Reshaping a nanobody against the CheR N-terminal domain

A tyrosine in one of the target's helices sits where the first two loops of our nanobody meet. That target is a bacterial chemotaxis receptor methyltransferase CheR N-terminal domain-containing protein, possibly just one domain of it. Every structure here, and every verdict on binding, comes from computation rather than measurement.

The target: MNEEIKNIEIQLLLEGIYRIYGYYFRNYSLASLKRRLKQRMAAEKVDTISGLQERIFHQPESMQALFYDLSINVTEFFRNPNFL

The starting nanobody: EVQLVESGGGLVQAGGSLRLSCAASGFISGVNYTTWYRQAPGKEREWVAAIARSGSTTYADSVKGRFTISRDNSKNTVYLQMNSLKPEDTAVYYCNVFKIDGGGRVYNYWGQGTQVTVSS

Numbering runs sequentially along each chain, without an antibody scheme. Our tyrosine is the target's Tyr21, and the binder's CDR3 loop lies nearby, across the target's Phe67 and Tyr68. Substitutions are always in the binder, and the residues they touch are the target's. We compare each design with the baseline, the best sequence so far.

Design 1. We begin in CDR3, with glycine 102 to tryptophan and arginine 105 to glutamine. The glycine grazes the target's Asn27, and the arginine has no steady partner. The model says the pair greatly weakens the interface, and it cannot place the binder reliably. These slight contacts don't explain such a loss, though the loop may lack room for tryptophan.

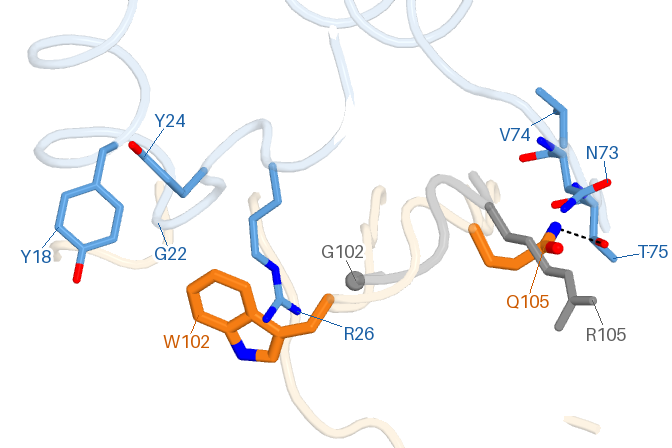
Glycine 102 to tryptophan and arginine 105 to glutamine near the target's Arg26 and Asn73, with old side chains gray, new ones orange and target residues blue. Each close-up shows one of several predicted models, with close polar atoms joined by dashes; the text counts only contacts that most of the models share.

Design 2. In CDR2, we take arginine 53 to tyrosine and serine 54 to phenylalanine. Both old residues hydrogen-bond to the backbone of the target's Ile20, and the arginine rests against Tyr21. In this variant, predicted recognition about equals the baseline's. The new tyrosine keeps the Tyr21 contact, while the phenylalanine meets Arg19 and Gly22. Packing perhaps offsets the lost hydrogen bonds. The baseline stays.

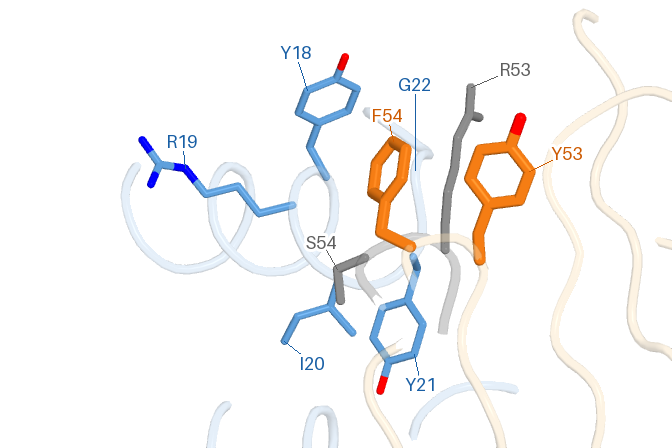
Arginine 53 to tyrosine and serine 54 to phenylalanine beside the target's Arg19, Ile20 and Tyr21.

Design 3. Next come asparagine 96 to tyrosine and isoleucine 100 to proline, in CDR3. The asparagine hydrogen-bonds to the target's Gln64, and the isoleucine lies against Tyr23 and Phe67. With these substitutions, the binder is expected to bind far less tightly, and no trustworthy arrangement emerges. Tyrosine may crowd a polar contact, or proline may distort the loop.

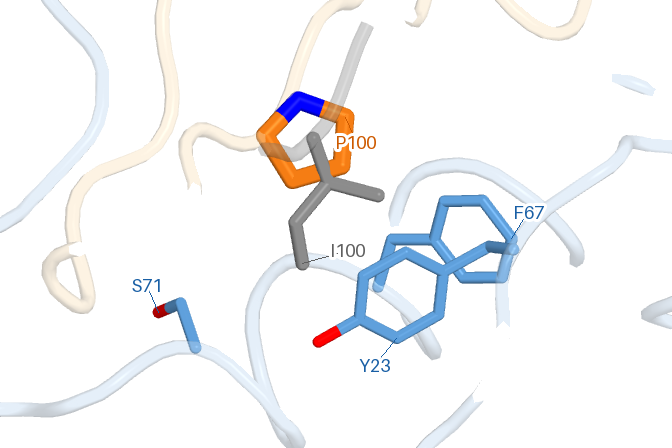
Isoleucine 100 to proline near the target's Tyr23 and Phe67.

Design 4. Now take glycine 102 to glutamine and valine 106 to asparagine. The glycine only brushes the target's Asn27, while the valine sits against Phe67 and Tyr68. Once both are in, predicted affinity is essentially unchanged. The glutamine finds no lasting partner, and the binder's Tyr33 loses touch with Pro60. The asparagine keeps Tyr68 and trades Phe67 for a hydrogen bond to Ser71, plausibly an even exchange. We keep the baseline.

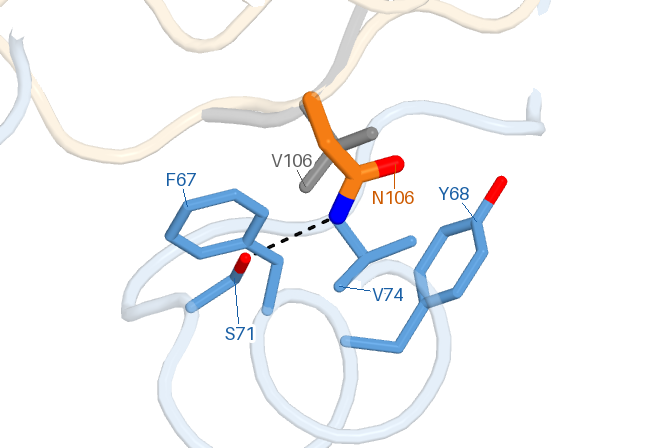
Valine 106 to asparagine by the target's Phe67, Tyr68 and Ser71.

Design 5. Here we have glycine 102 to serine and glycine 103 to alanine. Both glycines skim the target's Asn27, and the second also skims Ile72. Where these substitutions are made, computed affinity is roughly preserved. The serine has no steady contact and the alanine just reaches Ile72, so this edge seems to tolerate small side chains. Neither is carried forward.

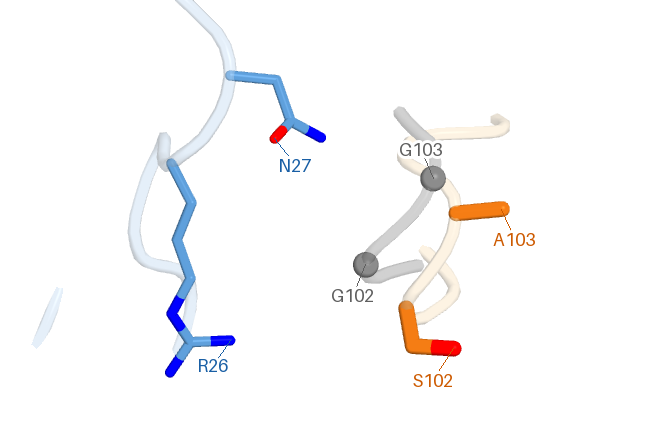
Glycine 102 to serine and glycine 103 to alanine near the target's Arg26 and Asn27.

Design 6. Consider tyrosine 33 to valine, in CDR1, with phenylalanine 98 to glycine, in CDR3. The tyrosine lies against the target's Tyr21, Pro60 and Met63, and hydrogen-bonds to the Pro60 backbone. The phenylalanine covers Met63, Gln64, Phe67 and Tyr68. If both are replaced, predicted binding is much poorer, with no dependable placement. Shrinking both probably hollows out the hydrophobic center of the interface.

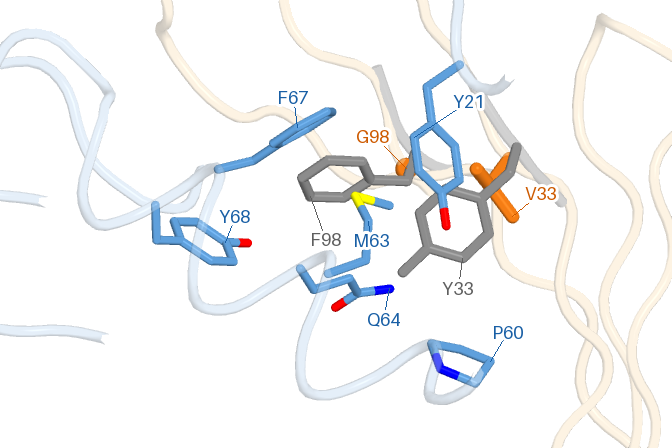
Tyrosine 33 to valine and phenylalanine 98 to glycine facing the target's Tyr21, Met63 and Phe67.

Design 7. We turn to asparagine 96 to histidine and glycine 104 to phenylalanine. The asparagine bonds to the target's Gln64, and the glycine lightly touches Tyr23, Ser71 and Ile72. The model says the pair sharply weakens the interface, leaving the binder's position uncertain. Either ring could be too bulky, and we can't separate their effects.

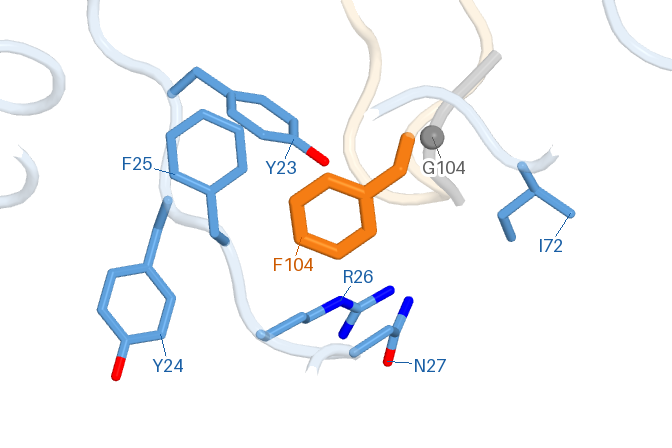
Glycine 104 to phenylalanine near the target's Tyr23 and Ile72.

Design 8. This one pairs threonine 57 to leucine, in CDR2, with valine 106 to isoleucine. The threonine has no steady partner, and the valine contacts the target's Phe67 and Tyr68. In this variant, predicted recognition improves over the baseline. The leucine stays clear of the target, while the isoleucine keeps both rings and reaches Ser71. Its extra carbon may fill the space better, although neither substitution is tested alone. Both enter the new baseline.

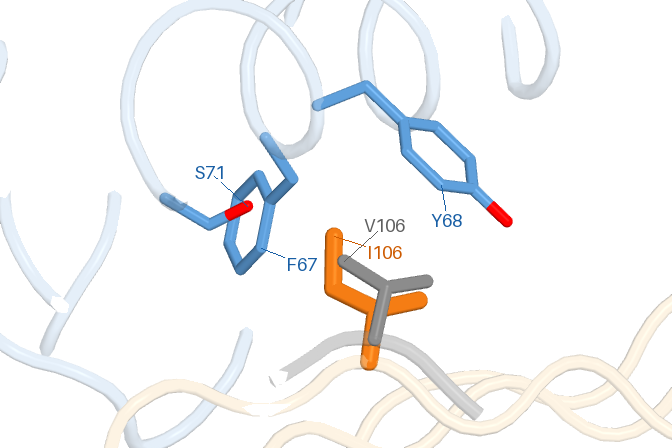
Valine 106 to isoleucine against the target's Phe67, Tyr68 and Ser71.

Design 9. Next are glycine 102 to arginine and arginine 105 to proline. In this baseline the glycine has no steady contact, and Arg105 grazes the target's Thr75. With these substitutions, the binder is expected to bind less tightly. The proline brushes Asn73, and the new arginine approaches the target's Arg26, where like charges may repel. Despite added CDR1 contacts, the binder's Phe98 loses Met63 and its Asn108 loses a bond to Gln64.

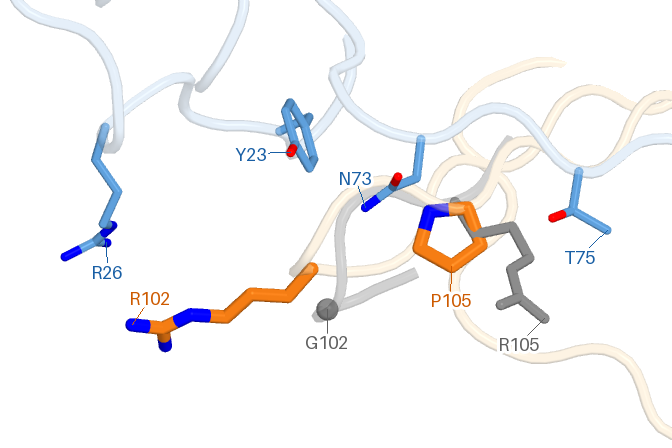
Glycine 102 to arginine and arginine 105 to proline near the target's Arg26, Asn73 and Thr75.

Design 10. Now glycine 30 to serine, in CDR1, accompanies arginine 105 to proline. The glycine has no regular partner, and the arginine skims the target's Thr75. Once both are in, predicted affinity is lower. The serine gains nothing, and the proline only grazes Asn73 and Thr75. Some packing shifts elsewhere, and the binder's Asn96 and Asn108 both lose hydrogen bonds to Gln64, which may be the cost.

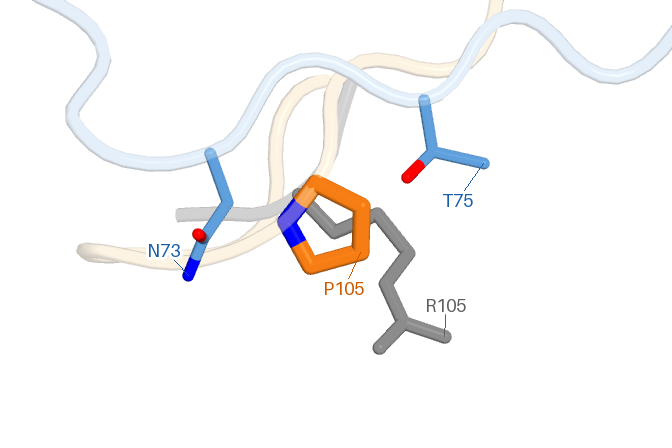
Arginine 105 to proline by the target's Asn73 and Thr75.

Design 11. Take serine 54 to tyrosine and phenylalanine 98 to tryptophan. The serine bonds to the target's Ile20 backbone, and the phenylalanine spans Met63, Gln64, Phe67 and Tyr68. Where these substitutions are made, computed affinity slips. The tyrosine moves to Arg19 and Gly22, and the tryptophan loses Met63. A similar ring at 54 was tolerated in design 2, so I suspect the tryptophan fits poorly, though that remains an inference.

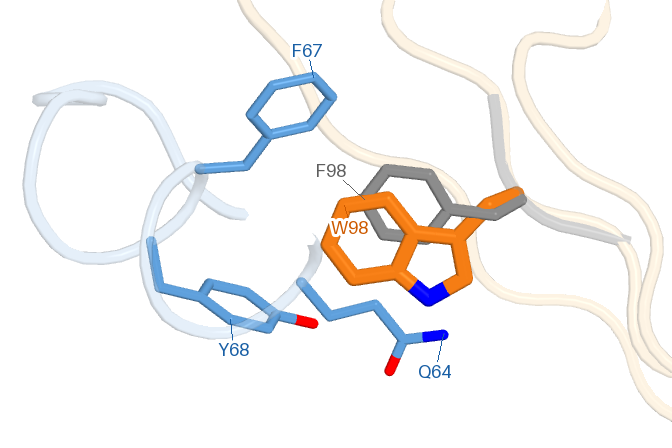
Phenylalanine 98 to tryptophan against the target's Gln64, Phe67 and Tyr68.

Design 12. Here are tyrosine 33 to arginine and, in CDR3, asparagine 108 to serine. The tyrosine nestles among the target's Tyr21, Pro60 and Met63, and the asparagine bonds to Gln64 and Tyr68. If both are replaced, predicted binding is far poorer, with no convincing complex. A charge probably suits that nonpolar patch badly, and serine may be too short to keep the bonds.

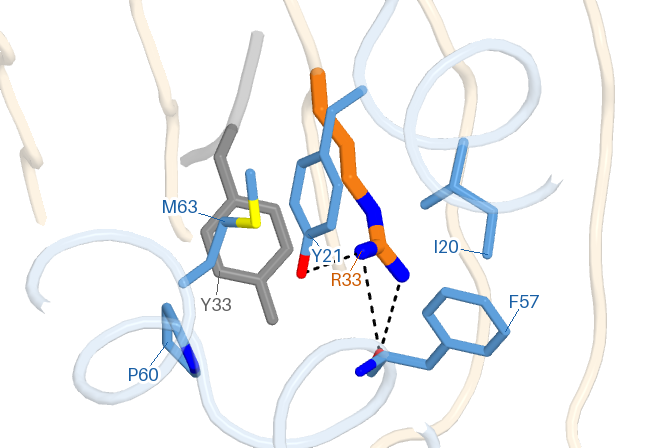
Tyrosine 33 to arginine near the target's Tyr21, Pro60 and Met63.

Design 13. We try threonine 35 to methionine, in CDR1, and glycine 104 to serine. The threonine rests on the target's Pro60, and the glycine brushes Tyr23 and Ser71. The model says the pair greatly weakens the interface. Yet the methionine adds Gln64, and the serine meets Tyr23 and hydrogen-bonds to Tyr24 and Ser71. Meanwhile the binder's Asn32 loses its bond to Tyr21, and its Ala52 leaves Ile20 and Tyr21. The new contacts seem to come at the expense of that grip.

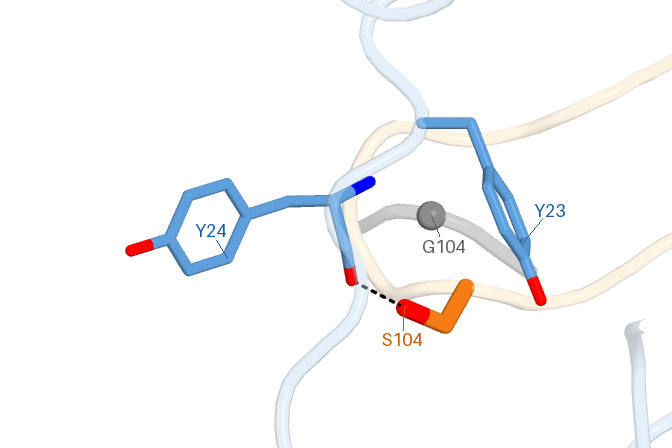
Glycine 104 to serine beside the target's Tyr23 and Tyr24.

Design 14. Next come tyrosine 33 to glycine and, in CDR2, threonine 58 to aspartate. The tyrosine contacts the target's Tyr21, Pro60 and Met63, and the threonine leans on His58. In this variant, predicted recognition falls far below the baseline's, and the binder has no reliable position. Glycine presumably leaves a cavity, while the aspartate's share is unknown.

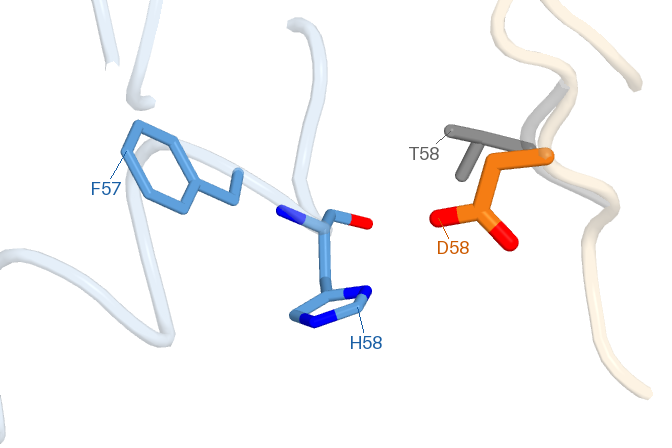
Threonine 58 to aspartate near the target's Phe57 and His58.

Design 15. Now we make glycine 104 to leucine and arginine 105 to serine. The glycine skims the target's Tyr23 and Ser71, and the arginine skims Thr75. With these substitutions, the binder is expected to bind less tightly. The leucine meets Tyr28, Ser71 and Ile72 and forms a backbone bond with Asn73, which the serine grazes. These added contacts don't explain the decline. Perhaps the loop needs glycine's flexibility at 104.

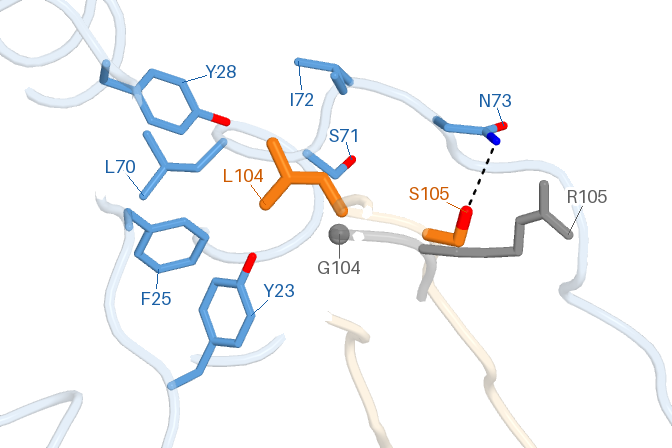
Glycine 104 to leucine and arginine 105 to serine near the target's Tyr28, Ile72 and Asn73.

Design 16. Consider tyrosine 33 to leucine with arginine 105 to proline. The tyrosine sits against the target's Tyr21, Pro60 and Met63, and the arginine just reaches Thr75. Once both are in, predicted affinity is higher. Leucine keeps all those partners, the proline has no steady contact, and the binder's Asn32 now packs against Tyr21. Since this proline also appears in two poorer designs, a snugger fit by leucine is the likelier explanation, though it isn't isolated. Both join the baseline.

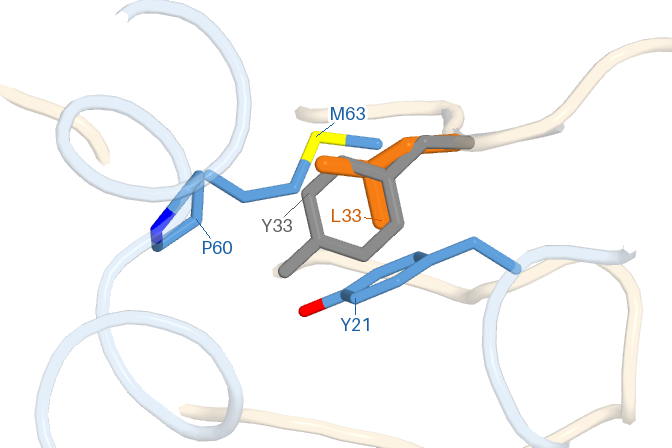
Tyrosine 33 to leucine among the target's Tyr21, Pro60 and Met63.

Design 17. This pairs phenylalanine 98 to arginine with isoleucine 106 to valine. Both old residues contact the target's Phe67 and Tyr68, with the phenylalanine extending to Met63 and Gln64, and the isoleucine to Ser71. Where these substitutions are made, computed affinity plunges, and no credible complex appears. Valine was accommodated in the starting design, so the charge on this hydrophobic surface is the stronger suspect.

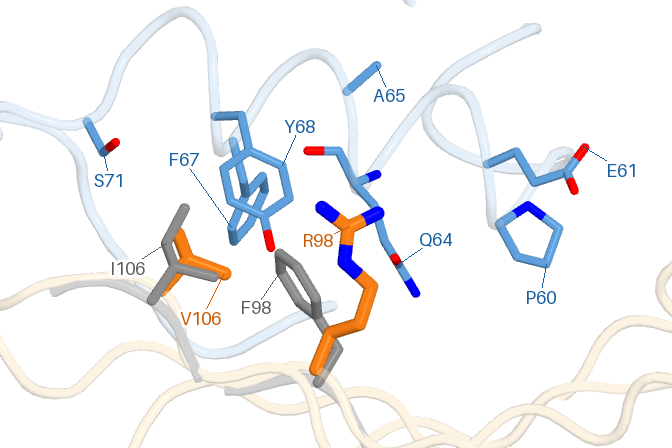
Phenylalanine 98 to arginine and isoleucine 106 to valine near the target's Gln64, Phe67 and Tyr68.

Design 18. We take threonine 58 to phenylalanine and isoleucine 100 to methionine. The threonine touches the target's His58, and the isoleucine fits among Tyr23, Phe25 and Phe67. If both are replaced, predicted binding is poorer. The new ring adds Tyr21 and Pro60, while the methionine exchanges Phe25 for Ser71. Branched isoleucine may fill that aromatic corner better, but other contacts shift too, so the cause is unclear.

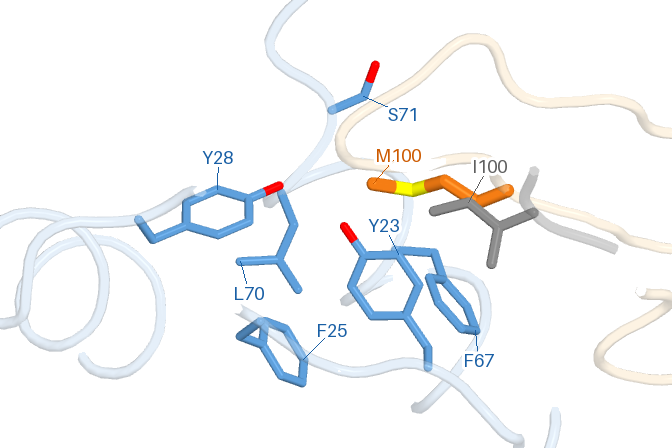
Isoleucine 100 to methionine among the target's Tyr23, Phe25 and Phe67.

Design 19. Here we have alanine 52 to valine, in CDR2, and glycine 102 to histidine. The alanine tucks against the target's Ile20 and Tyr21, and the glycine brushes Tyr23. The model says the pair severely weakens the interface. Valine keeps alanine's partners and histidine settles against Tyr23, but the binder's Leu33 loses Tyr21. The added bulk may pry that junction apart.

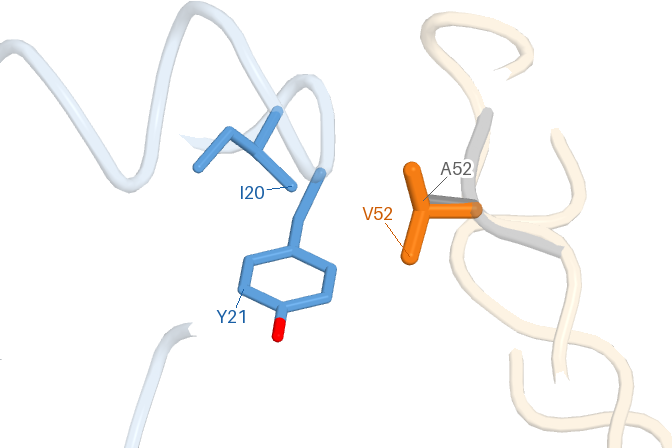
Alanine 52 to valine against the target's Ile20 and Tyr21.

The best sequence, then, is design 16, which carries Leu33, Leu57, Pro105 and Ile106. It is predicted to bind far better than the start, with a confidently modelled interface.

Its sequence: EVQLVESGGGLVQAGGSLRLSCAASGFISGVNLTTWYRQAPGKEREWVAAIARSGSLTYADSVKGRFTISRDNSKNTVYLQMNSLKPEDTAVYYCNVFKIDGGGPIYNYWGQGTQVTVSS

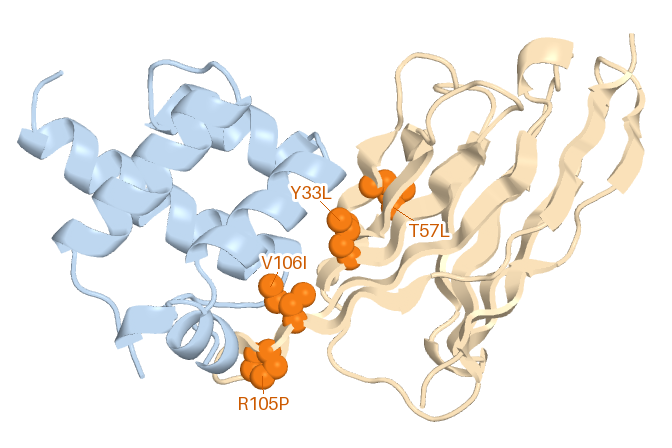
The whole final complex, with the target pale blue, the binder pale orange and the side chains that differ from the start as orange spheres.

So what does this target want? The predictions favor close hydrophobic packing. On the binder, that means leucine at 33 against the target's Tyr21, Pro60 and Met63, phenylalanine at 98 over Met63, Phe67 and Tyr68, and isoleucines at 100 and 106 along the aromatic patch. Around these, they favor small residues at binder positions 35, 52 and 58, and asparagines at 32, 96 and 108 to hydrogen-bond with the target's Tyr21, Gln64 and Tyr68. The binder's Ser54 bonds to the Ile20 backbone but appears replaceable.

Because substitutions came in pairs, the cautions are provisional. The predictions disfavor charges or much smaller side chains at binder positions 33 and 98, rings at 96, and replacing glycine at 104. At 102, they disfavor rings and a positive charge near the target's Arg26. Above all, they favor keeping the fit around the target's Tyr21 and Phe67 over adding contacts at the rim.